# Side chains at the interface of a minibinder and FlgN

The target is the flagella synthesis protein FlgN from Gammaproteobacteria.

Target sequence: MTATDLNTLLLQQKEHLDVLLSLLRQEIAAIASRQPDELESLGQQKVACLEALQQLDQHIAEHPQLQDARQTEDFQQAVSEMEQLLTNCKQQNEVNRLALEQSQLNLQHFKNELLQLHGKSGLTYDRKGKPAVDHKGKGFKA

Starting minibinder sequence: SSNFTWEDYFKRKKEIKEMKIKNKELLKEGKLTKEGAKIDINYLDIDKPKALLQVLLNRINDFKI

Predicted complex (target, then binder):
């Protein structure tokens, strides 16, 4: 609560950013290989990492040493290193997001083809989860 | 550019949790495959780092001033 040194918190924050970057690099490989179980495991690890980053950010922002430390070379160096890591994480995450988005579009096209094979309205309870035709008897009678 | 805040991060986290629940229901009803549900969940989890990373970058900019 008190007085974990600000430099220690900054080092811990950088360590969490290193872990996040590593997880993001593993994630793009899992997306490319279409490994849903690995993607789920990496997602859980990312959530834990993001929670640690969020908690440390609050502790750093409220730290009593922050005002005096902001002008020191050690602080400025730590900030520069964190900025580089954050930029790398942001760039990698955007790459991963685009790759996953394309993978989901391909999966959606495949699901639509399977729905066409099933045919009749009595069998179309699948992918049109939104009610274009109300067959459930509840909600709409339009 | 627009900046996300911690409030935006928590809102996104709640949306992801709600969509995970919805995907479990669609799985149970046969309206979504197990593989599709995992891919949808992973897409939602990717948006979570975007919000947090922007909040942290905004913090870094504050530290430089």
């Amino acid at each position: 609560m008190t007085a974990t040194d600000l430099n220690t918190l900054l080092l811990q924050q950088k360590e969490h950013l290193d872990v996040l970057l590593s997880l993001l690099r593993q994630e793009i490989a899992a997306i490319a290989s279409r490994q849903p179980d690995e993607l789920e495991s990496l997602g859980q690890q990312k959530v834990a990492c993001l929670e640690a980053l969020q908690q440390l950010d609050q502790h750093i922002a409220e730290h009593p040493q922050l005002q005096d430390a902001r002008q020191t070379e050690d602080f400025q160096q730590a900030v520069s290193e964190m900025e580089q890591l954050l930029t790398n994480c942001k760039q990698q995450n955007e790459v991963n997001r685009l790759a996953l988005e394309q993978s989901q579009l391909n999966l959606q096209h495949f699901k639509n083809e399977l729905l066409q094979l099933h045919g009749k309205s009595g069998l179309t309870y699948d992918r049109k989860g939104k009610p274009a035709v109300d067959h459930k008897g509840k909600g709409f009678k339009a | 550019s627009s900046n996300f805040t911690w409030e935006d991060y928590f809102k996104r986290k709640k949306e992801i949790k709600e969509m995970k629940i919805k995907n479990k229901e669609l799985l149970k009803e046969g309206k979504l495959t197990k593989e599709g549900a995992k891919i949808d969940i992973n897409y939602l989890d990717i948006d979570k780092p975007k919000a947090l990373l922007q909040v942290l970058l905004n913090r870094i900019n504050d530290f430089k001033i």

Every structure and binding outcome here is a prediction computed from a model of the interface, not a measurement.

## Along the binder's second helix

Is D40G+K48R predicted to bring a gain of affinity over the starting design? No, computed affinity is essentially unchanged, and the starting design remains the current lead. Binder Asp40 hydrogen-bonds to target Gln104, a link that glycine gives up. Binder Lys48 rests on target Leu50, whereas arginine only grazes Val47 and Leu50 as the binder shifts. Neither original contact seems essential.

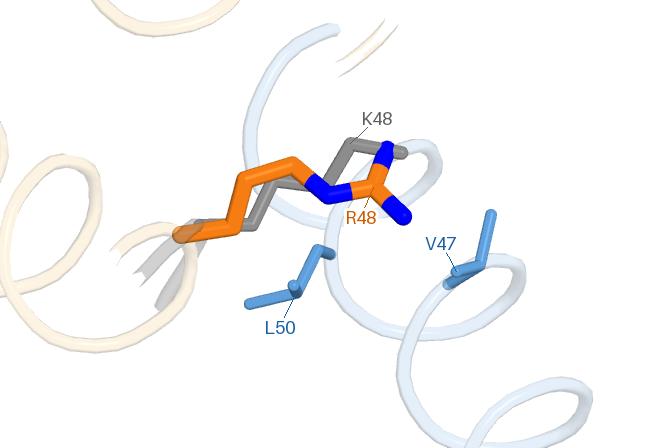
K48R is shown beside target Val47 and Leu50, with the old side chain gray, the new one orange and target residues blue. Each close-up shows one of several predicted models, with close polar atoms joined by dashes; a bond that most other predictions lack is treated as absent in the text.

True or false: the K48I+L52W+F63E variant is expected to outperform the current lead. False, it is predicted to bind far more weakly, and it is dropped. Binder Lys48 and Leu52 both touch target Leu50, while binder Phe63 sits among target Ile60, Leu66, Phe75 and Val79. The variant cannot be placed reliably. Putting a charged glutamate into that hydrophobic pocket is a plausible cause, though the other substitutions may contribute.

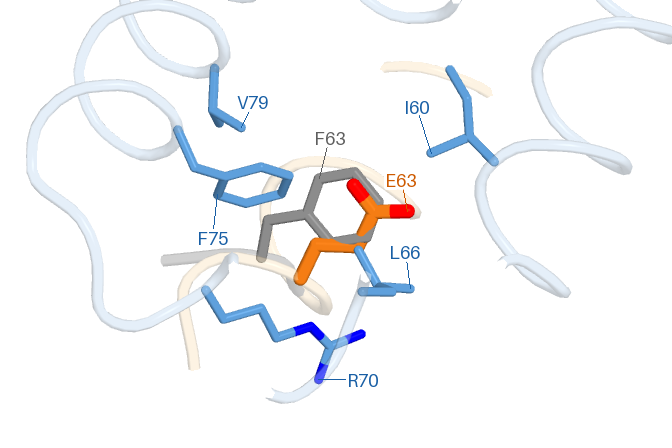
F63E is shown with target Ile60, Leu66, Phe75 and Val79.

Is the Y9F+N42S variant a stronger binder in the model? No, it is predicted to be weaker and is set aside. Binder Tyr9, on the first helix, only brushes target Leu50 and Glu51, while binder Asn42 leans on target Leu39. Phenylalanine lacks the hydroxyl and serine has less reach, but without a dependable structure the cause stays open.

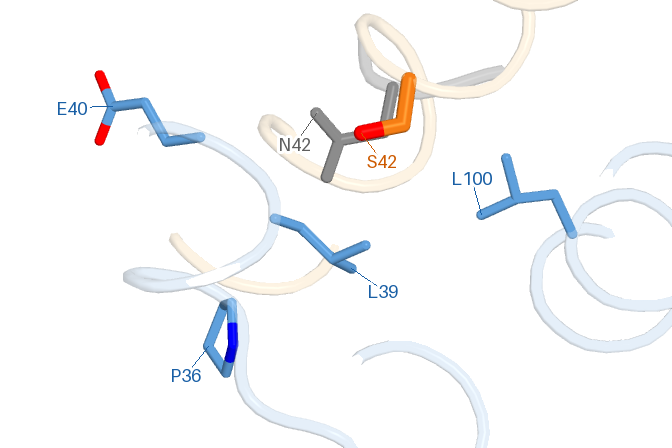
N42S appears near target Pro36, Leu39, Glu40 and Leu100.

Is predicted binding impaired by L26M+I39V? No, it is preserved, though without a gain the lead stays. Binder position 26 makes no lasting contact with either side chain. Binder Val39, like isoleucine, touches target Gln104 and Leu107 and keeps a backbone hydrogen bond with Gln104, so isoleucine's extra carbon appears dispensable.

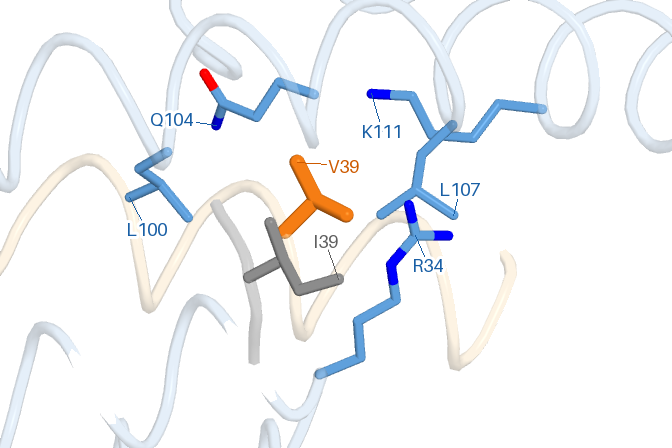
I39V is shown with target Leu100, Gln104 and Leu107.

Is K31I+F63Y harmful or helpful to the modeled complex? Neither; it is roughly neutral and is not carried forward. Binder Tyr63 fills the same pocket as phenylalanine and adds a backbone hydrogen bond with target Gln76, suggesting that another aromatic ring serves there. In the binder's loop, Ile31 meets target Leu114 and His118, where lysine only skimmed Arg127. Losses elsewhere, including the salt bridge from binder Lys13 to target Glu51, may offset these additions.

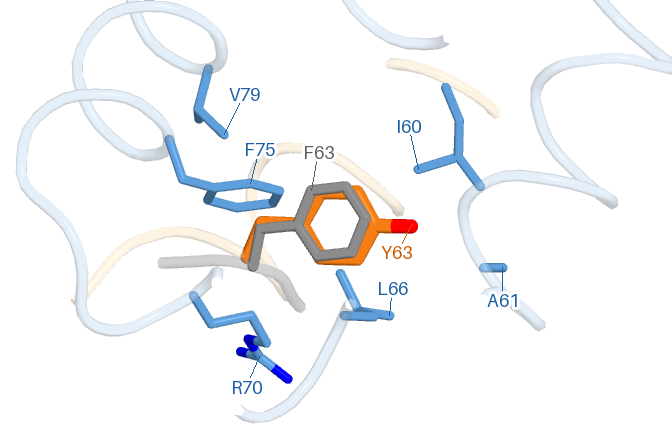
F63Y appears among target Ile60, Leu66, Phe75 and Val79.

## The central leucines and the edge near target Pro36

Does the L52R+Q54G variant show enhanced computed affinity over the current lead? No, it is greatly diminished, and the pair is rejected. Binder Leu52 lies against target Leu50, Leu53 and Gln54, and the binder's own Gln54 hydrogen-bonds to target Lys90. No trustworthy arrangement emerges for the variant. Arginine brings charge to a largely nonpolar patch, while glycine removes a hydrogen-bonding group and tends to loosen helices; either could be responsible.

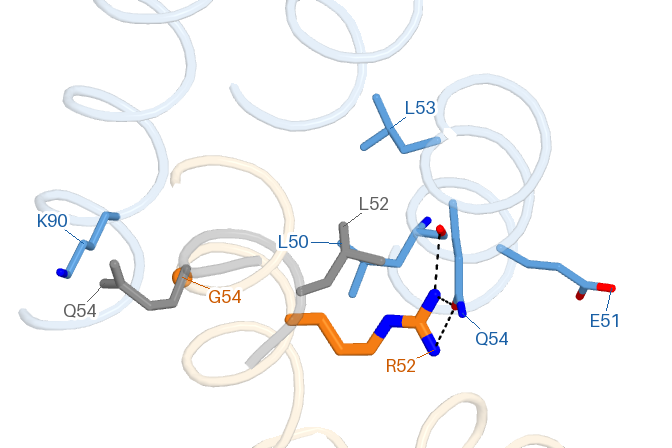
L52R+Q54G is shown with target Leu50, Leu53, Gln54 and Lys90.

Is D45S+L56V expected to be a gain-of-affinity step? No, it sharply reduces predicted affinity, so the lead stands. Binder Asp45 hardly reaches target Gly43 and Lys46, but binder Leu56 nestles among target Leu53, Asp57 and Leu86. Valine is shorter and less suited to a helix, making it the likelier culprit, although the variant's placement is uncertain and neither substitution is tested alone.

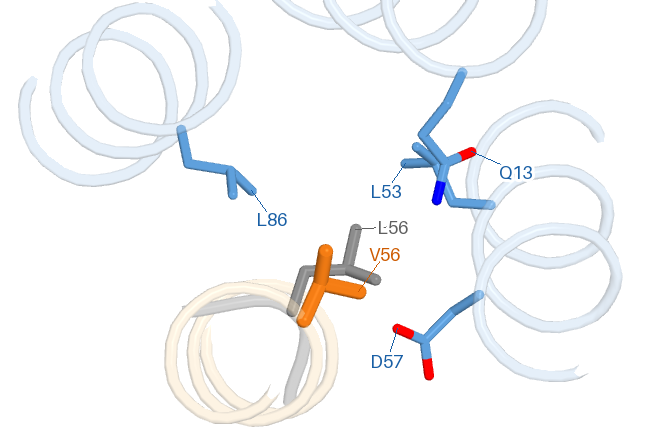
L56V appears beside target Gln13, Leu53, Asp57 and Leu86.

True or false: in the model, K31R+K38Y would outperform the current lead. False, it would underperform, and it is not kept. Binder Lys38 touches target Pro36 and forms a salt bridge with Asp37. Tyrosine instead lies against target Leu39 and Glu40, hydrogen-bonding to the Leu39 backbone. Binder position 31 remains marginal as arginine, so the result may reflect the loss of a positive charge beside this acidic edge.

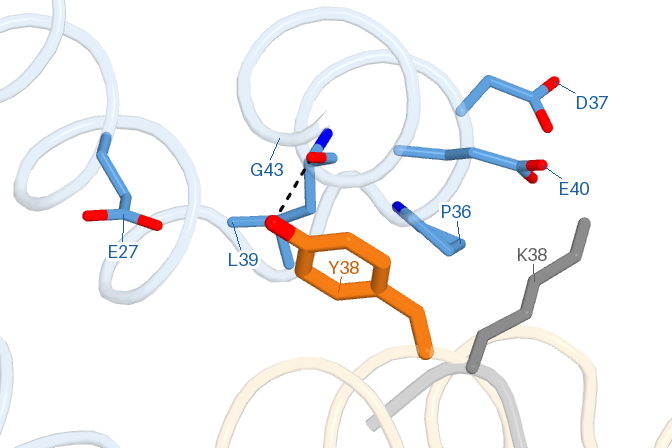
K38Y is shown with target Pro36, Asp37, Leu39 and Glu40.

Is the E35I+K50M variant predicted to be a stronger binder? No, it comes out weaker, and the lead is unchanged. Binder Glu35 rests against target Pro36, and binder Lys50 scarcely meets target Asn93. Both substitutions swap a charge for a hydrophobic group, but the model finds no convincing fit, and these light contacts do not explain why.

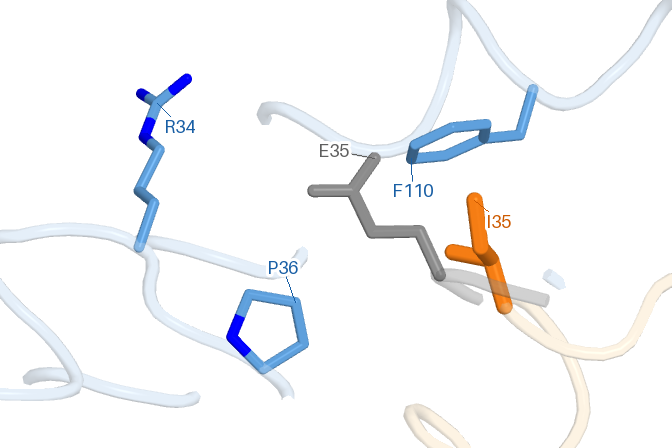
E35I appears near target Arg34, Pro36 and Phe110.

## From mid-helix to the pocket at target Phe75

Is modeled binding impaired by G36E+P49V+K64M? Not at all; it is enhanced, and this variant becomes the current lead. Binder Glu36 reaches target Phe110, where glycine only grazed Leu107. Binder Val49 keeps proline's contacts with target Leu50 and Asn93 and adds Leu20. Binder Met64 trades a salt bridge with target Glu83 for packing against Val79 and Glu83, and the binder shifts overall. Replacing glycine and proline plausibly steadies the second helix, but no single substitution can take the credit.

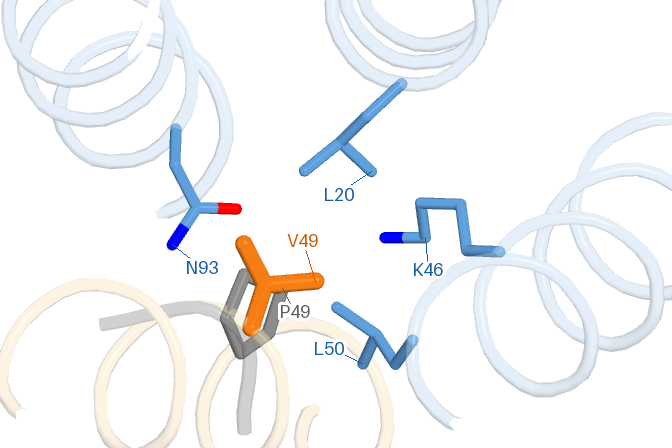
P49V is shown with target Leu20, Lys46, Leu50 and Asn93.

Is L57R+R59K+F63K harmful or helpful to the predicted complex? Very harmful, so it is discarded. In the lead, binder Leu57 covers target Leu86, binder Arg59 pairs with target Asp57, and binder Phe63 occupies the hydrophobic pocket. The variant has no well-defined position on the target. Turning hydrophobic contact residues into charged ones probably costs more than exchanging arginine for lysine.

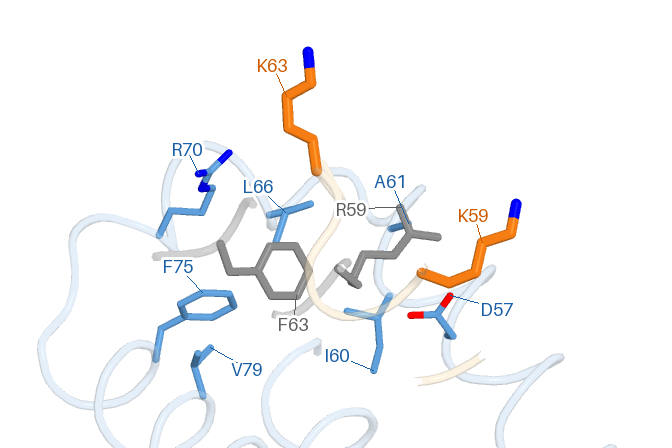
F63K and R59K, laid onto the earlier design's pose, appear with target Asp57, Ile60, Leu66 and Phe75.

Does the I60W+F63W variant show enhanced predicted affinity over the current lead? No, it is comparable, and the lead stays. Binder Ile60 touches target Val79, Met82 and Glu83; tryptophan keeps the last two, reaches Gln13, Leu17 and Leu86, and hydrogen-bonds to Asp57. Binder Trp63 still occupies most of the pocket. Binder Leu52 and Leu56 lose some packing, however, so the larger rings may gain contact at their neighbors' expense.

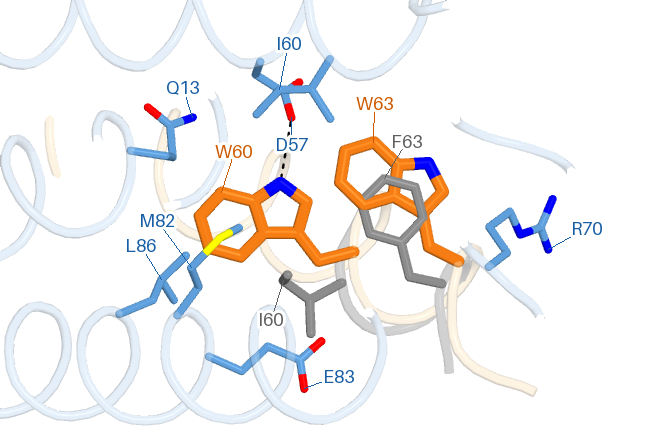
I60W+F63W is shown with target Gln13, Asp57, Ile60, Arg70 and Met82.

Does M19D+K31Y+F63S bring a computed gain of affinity? No, it brings a large loss and is rejected. Binder Asp19 improves on methionine's faint contact, hydrogen-bonding to target Gln108 and pairing with Lys111. Binder Tyr31 touches target His118, as lysine does in the lead. Binder Ser63, though, leaves the hydrophobic pocket and merely brushes target Arg70. New polar contacts elsewhere apparently cannot make up for the missing ring.

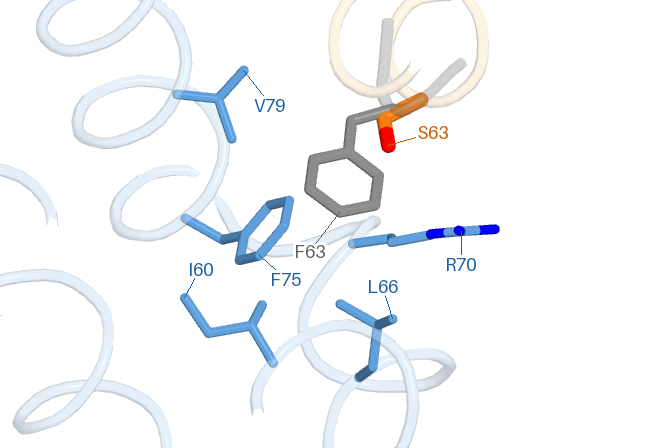
F63S appears with target Ile60, Leu66, Arg70, Phe75 and Val79.

## Around target Leu50, Asp57 and Glu83

True or false: E18Y+R59M is predicted to outperform the current lead in binding FlgN. False, it is expected to fall far short, and it is dropped. Binder Glu18 has no persistent target contact, whereas binder Arg59 forms a salt bridge with target Asp57 and touches Ala61. The variant's bound structure is unresolved by the model, but methionine may leave that aspartate without a polar partner.

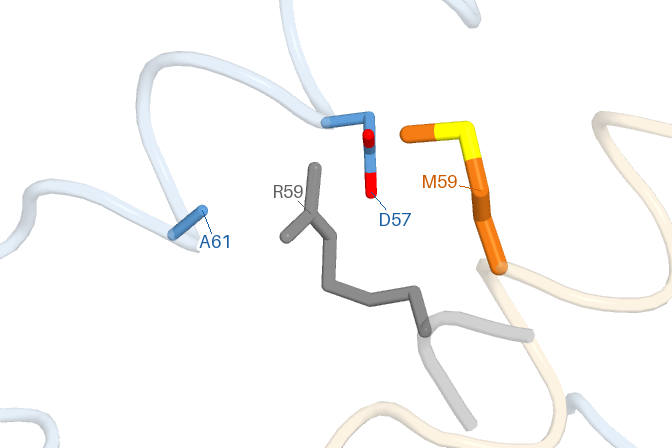
R59M, laid onto the earlier design's pose, is shown with target Asp57 and Ala61.

Is the L52Y+F63Q variant expected to be a stronger binder? No, it is a much weaker one in the model, and the lead holds. Binder Leu52 sits on target Leu50, Leu53 and Gln54, where tyrosine would add bulk and a hydroxyl. Glutamine removes the binder's ring from the pocket at target Phe75. With no reliable structure, blame is hard to divide, though every variant with a nonaromatic residue at 63 has fared badly.

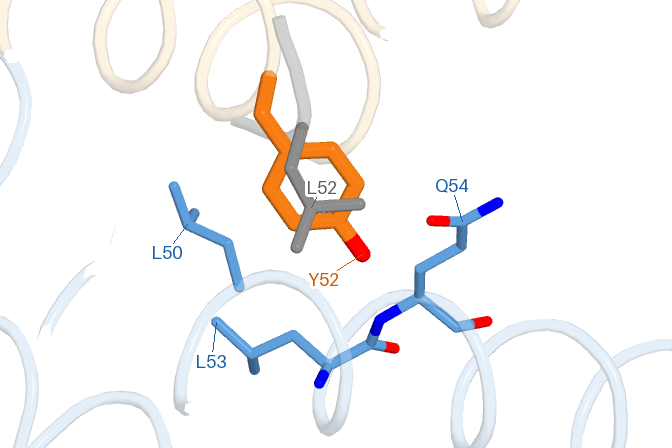
L52Y appears beside target Leu50, Leu53 and Gln54.

Is computed binding impaired by R59T+M64K? Not at all; it is greatly enhanced, and both substitutions enter the current lead. Binder Thr59 replaces arginine's salt bridge to target Asp57 with a hydrogen bond and close packing. Binder Lys64, restored, regains its salt bridge with target Glu83 and adds a backbone hydrogen bond with Arg70. The binder shifts, bringing its Trp6 and Phe10 against target Gln54. Giving both acidic residues a suitable partner may explain the gain, though the two effects are not separated.

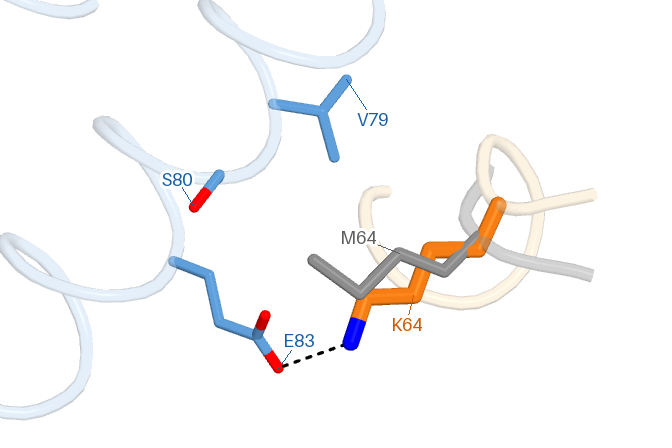
M64K is shown with target Val79, Ser80 and Glu83.

Is D40Q+L52F harmful or helpful to the modeled complex? Helpful, and the variant becomes the current lead. Binder position 40 has no stable contact before or after. Binder Phe52 keeps leucine's contacts with target Leu50 and Leu53 and extends to Gln54, while binder Tyr9 takes over from Lys48 and Val49 against target Leu50. A broader nonpolar side chain seems to suit this patch, although removing the charge at 40 may also matter.

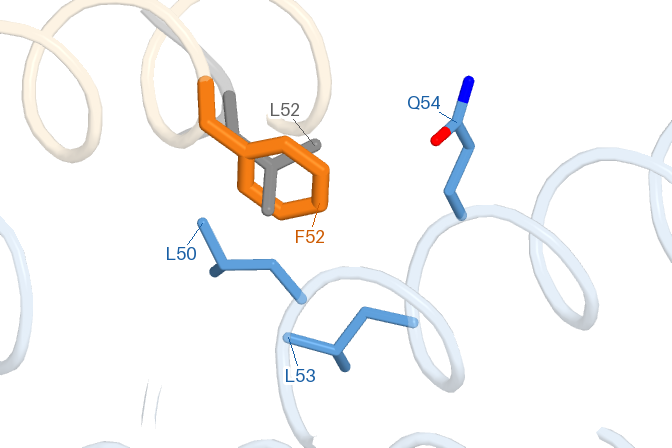
L52F appears beside target Leu50, Leu53 and Gln54.

Does the W6H+I46V+K64Y variant show enhanced predicted affinity over the current lead? No, it is much diminished, and the variant is not kept. Binder His6 loses tryptophan's contact with target Gln54. Binder Val46 still holds target Asn93 and Arg97 and gains Leu100, but no longer reaches Glu27 or Asn96. Binder Tyr64 gives up the salt bridge with target Glu83 and turns toward Asp57, Ile60 and Phe75 as the binder shifts. Any of these changes could contribute.

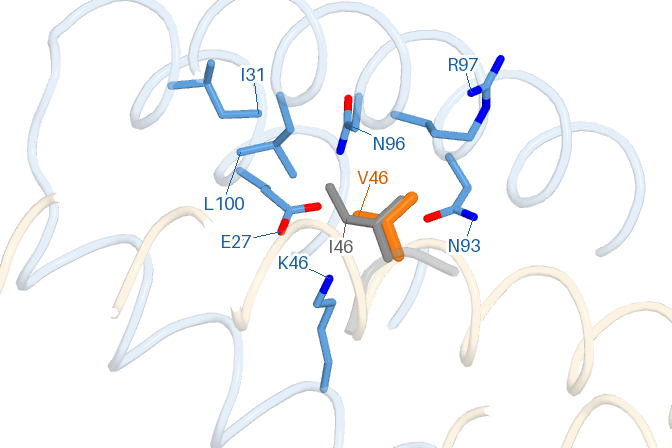
I46V is shown with target Glu27, Asn93, Asn96, Arg97 and Leu100.

## The whole interface

The best design overall carries G36E+D40Q+P49V+L52F+R59T and is predicted to bind far better than the starting design, with a confidently modeled interface.

Its sequence: SSNFTWEDYFKRKKEIKEMKIKNKELLKEGKLTKEEAKIQINYLDIDKVKAFLQVLLNTINDFKI

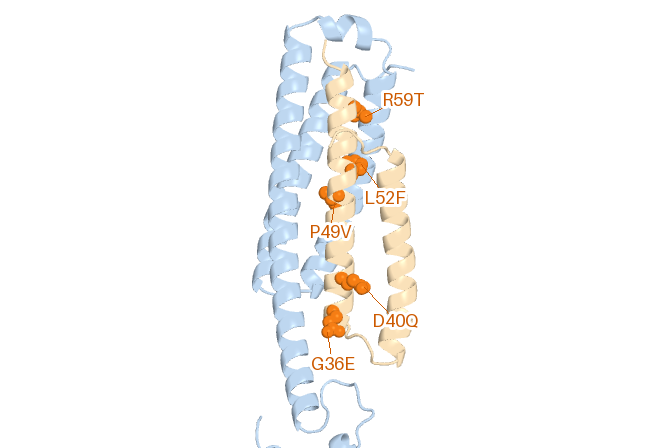
The whole complex is shown with the target pale blue, the binder pale orange and side chains that differ from the start as orange spheres.

The predictions favor a binder whose second helix presents a long hydrophobic face to FlgN. Binder Phe52, Leu53, Leu56, Leu57 and Ile60 cover the surface around target Leu50, Leu53, Met82, Leu86 and Cys89, and binder Ile46 extends that face toward target Asn96 and Arg97. Binder position 63 calls for an aromatic ring in the pocket at target Phe75: phenylalanine, tyrosine and tryptophan all appear in variants that hold their predicted affinity.

Around that face, the models favor polar partners for the target's acidic residues: binder Lys38 for Asp37 and Glu40, a short hydrogen-bonding Thr59 for Asp57, and Lys64 for Glu83, although methionine at 64 is tolerated. They also favor the variant that replaces glycine and proline at binder positions 36 and 49.

Because the substitutions come in groups, these preferences are inferences. The predictions argue most consistently against small, charged or polar nonaromatic residues at binder position 63. More tentatively, they argue against charge at 52 or 57, shorter side chains at 46 or 56, and a nonpolar residue at 59.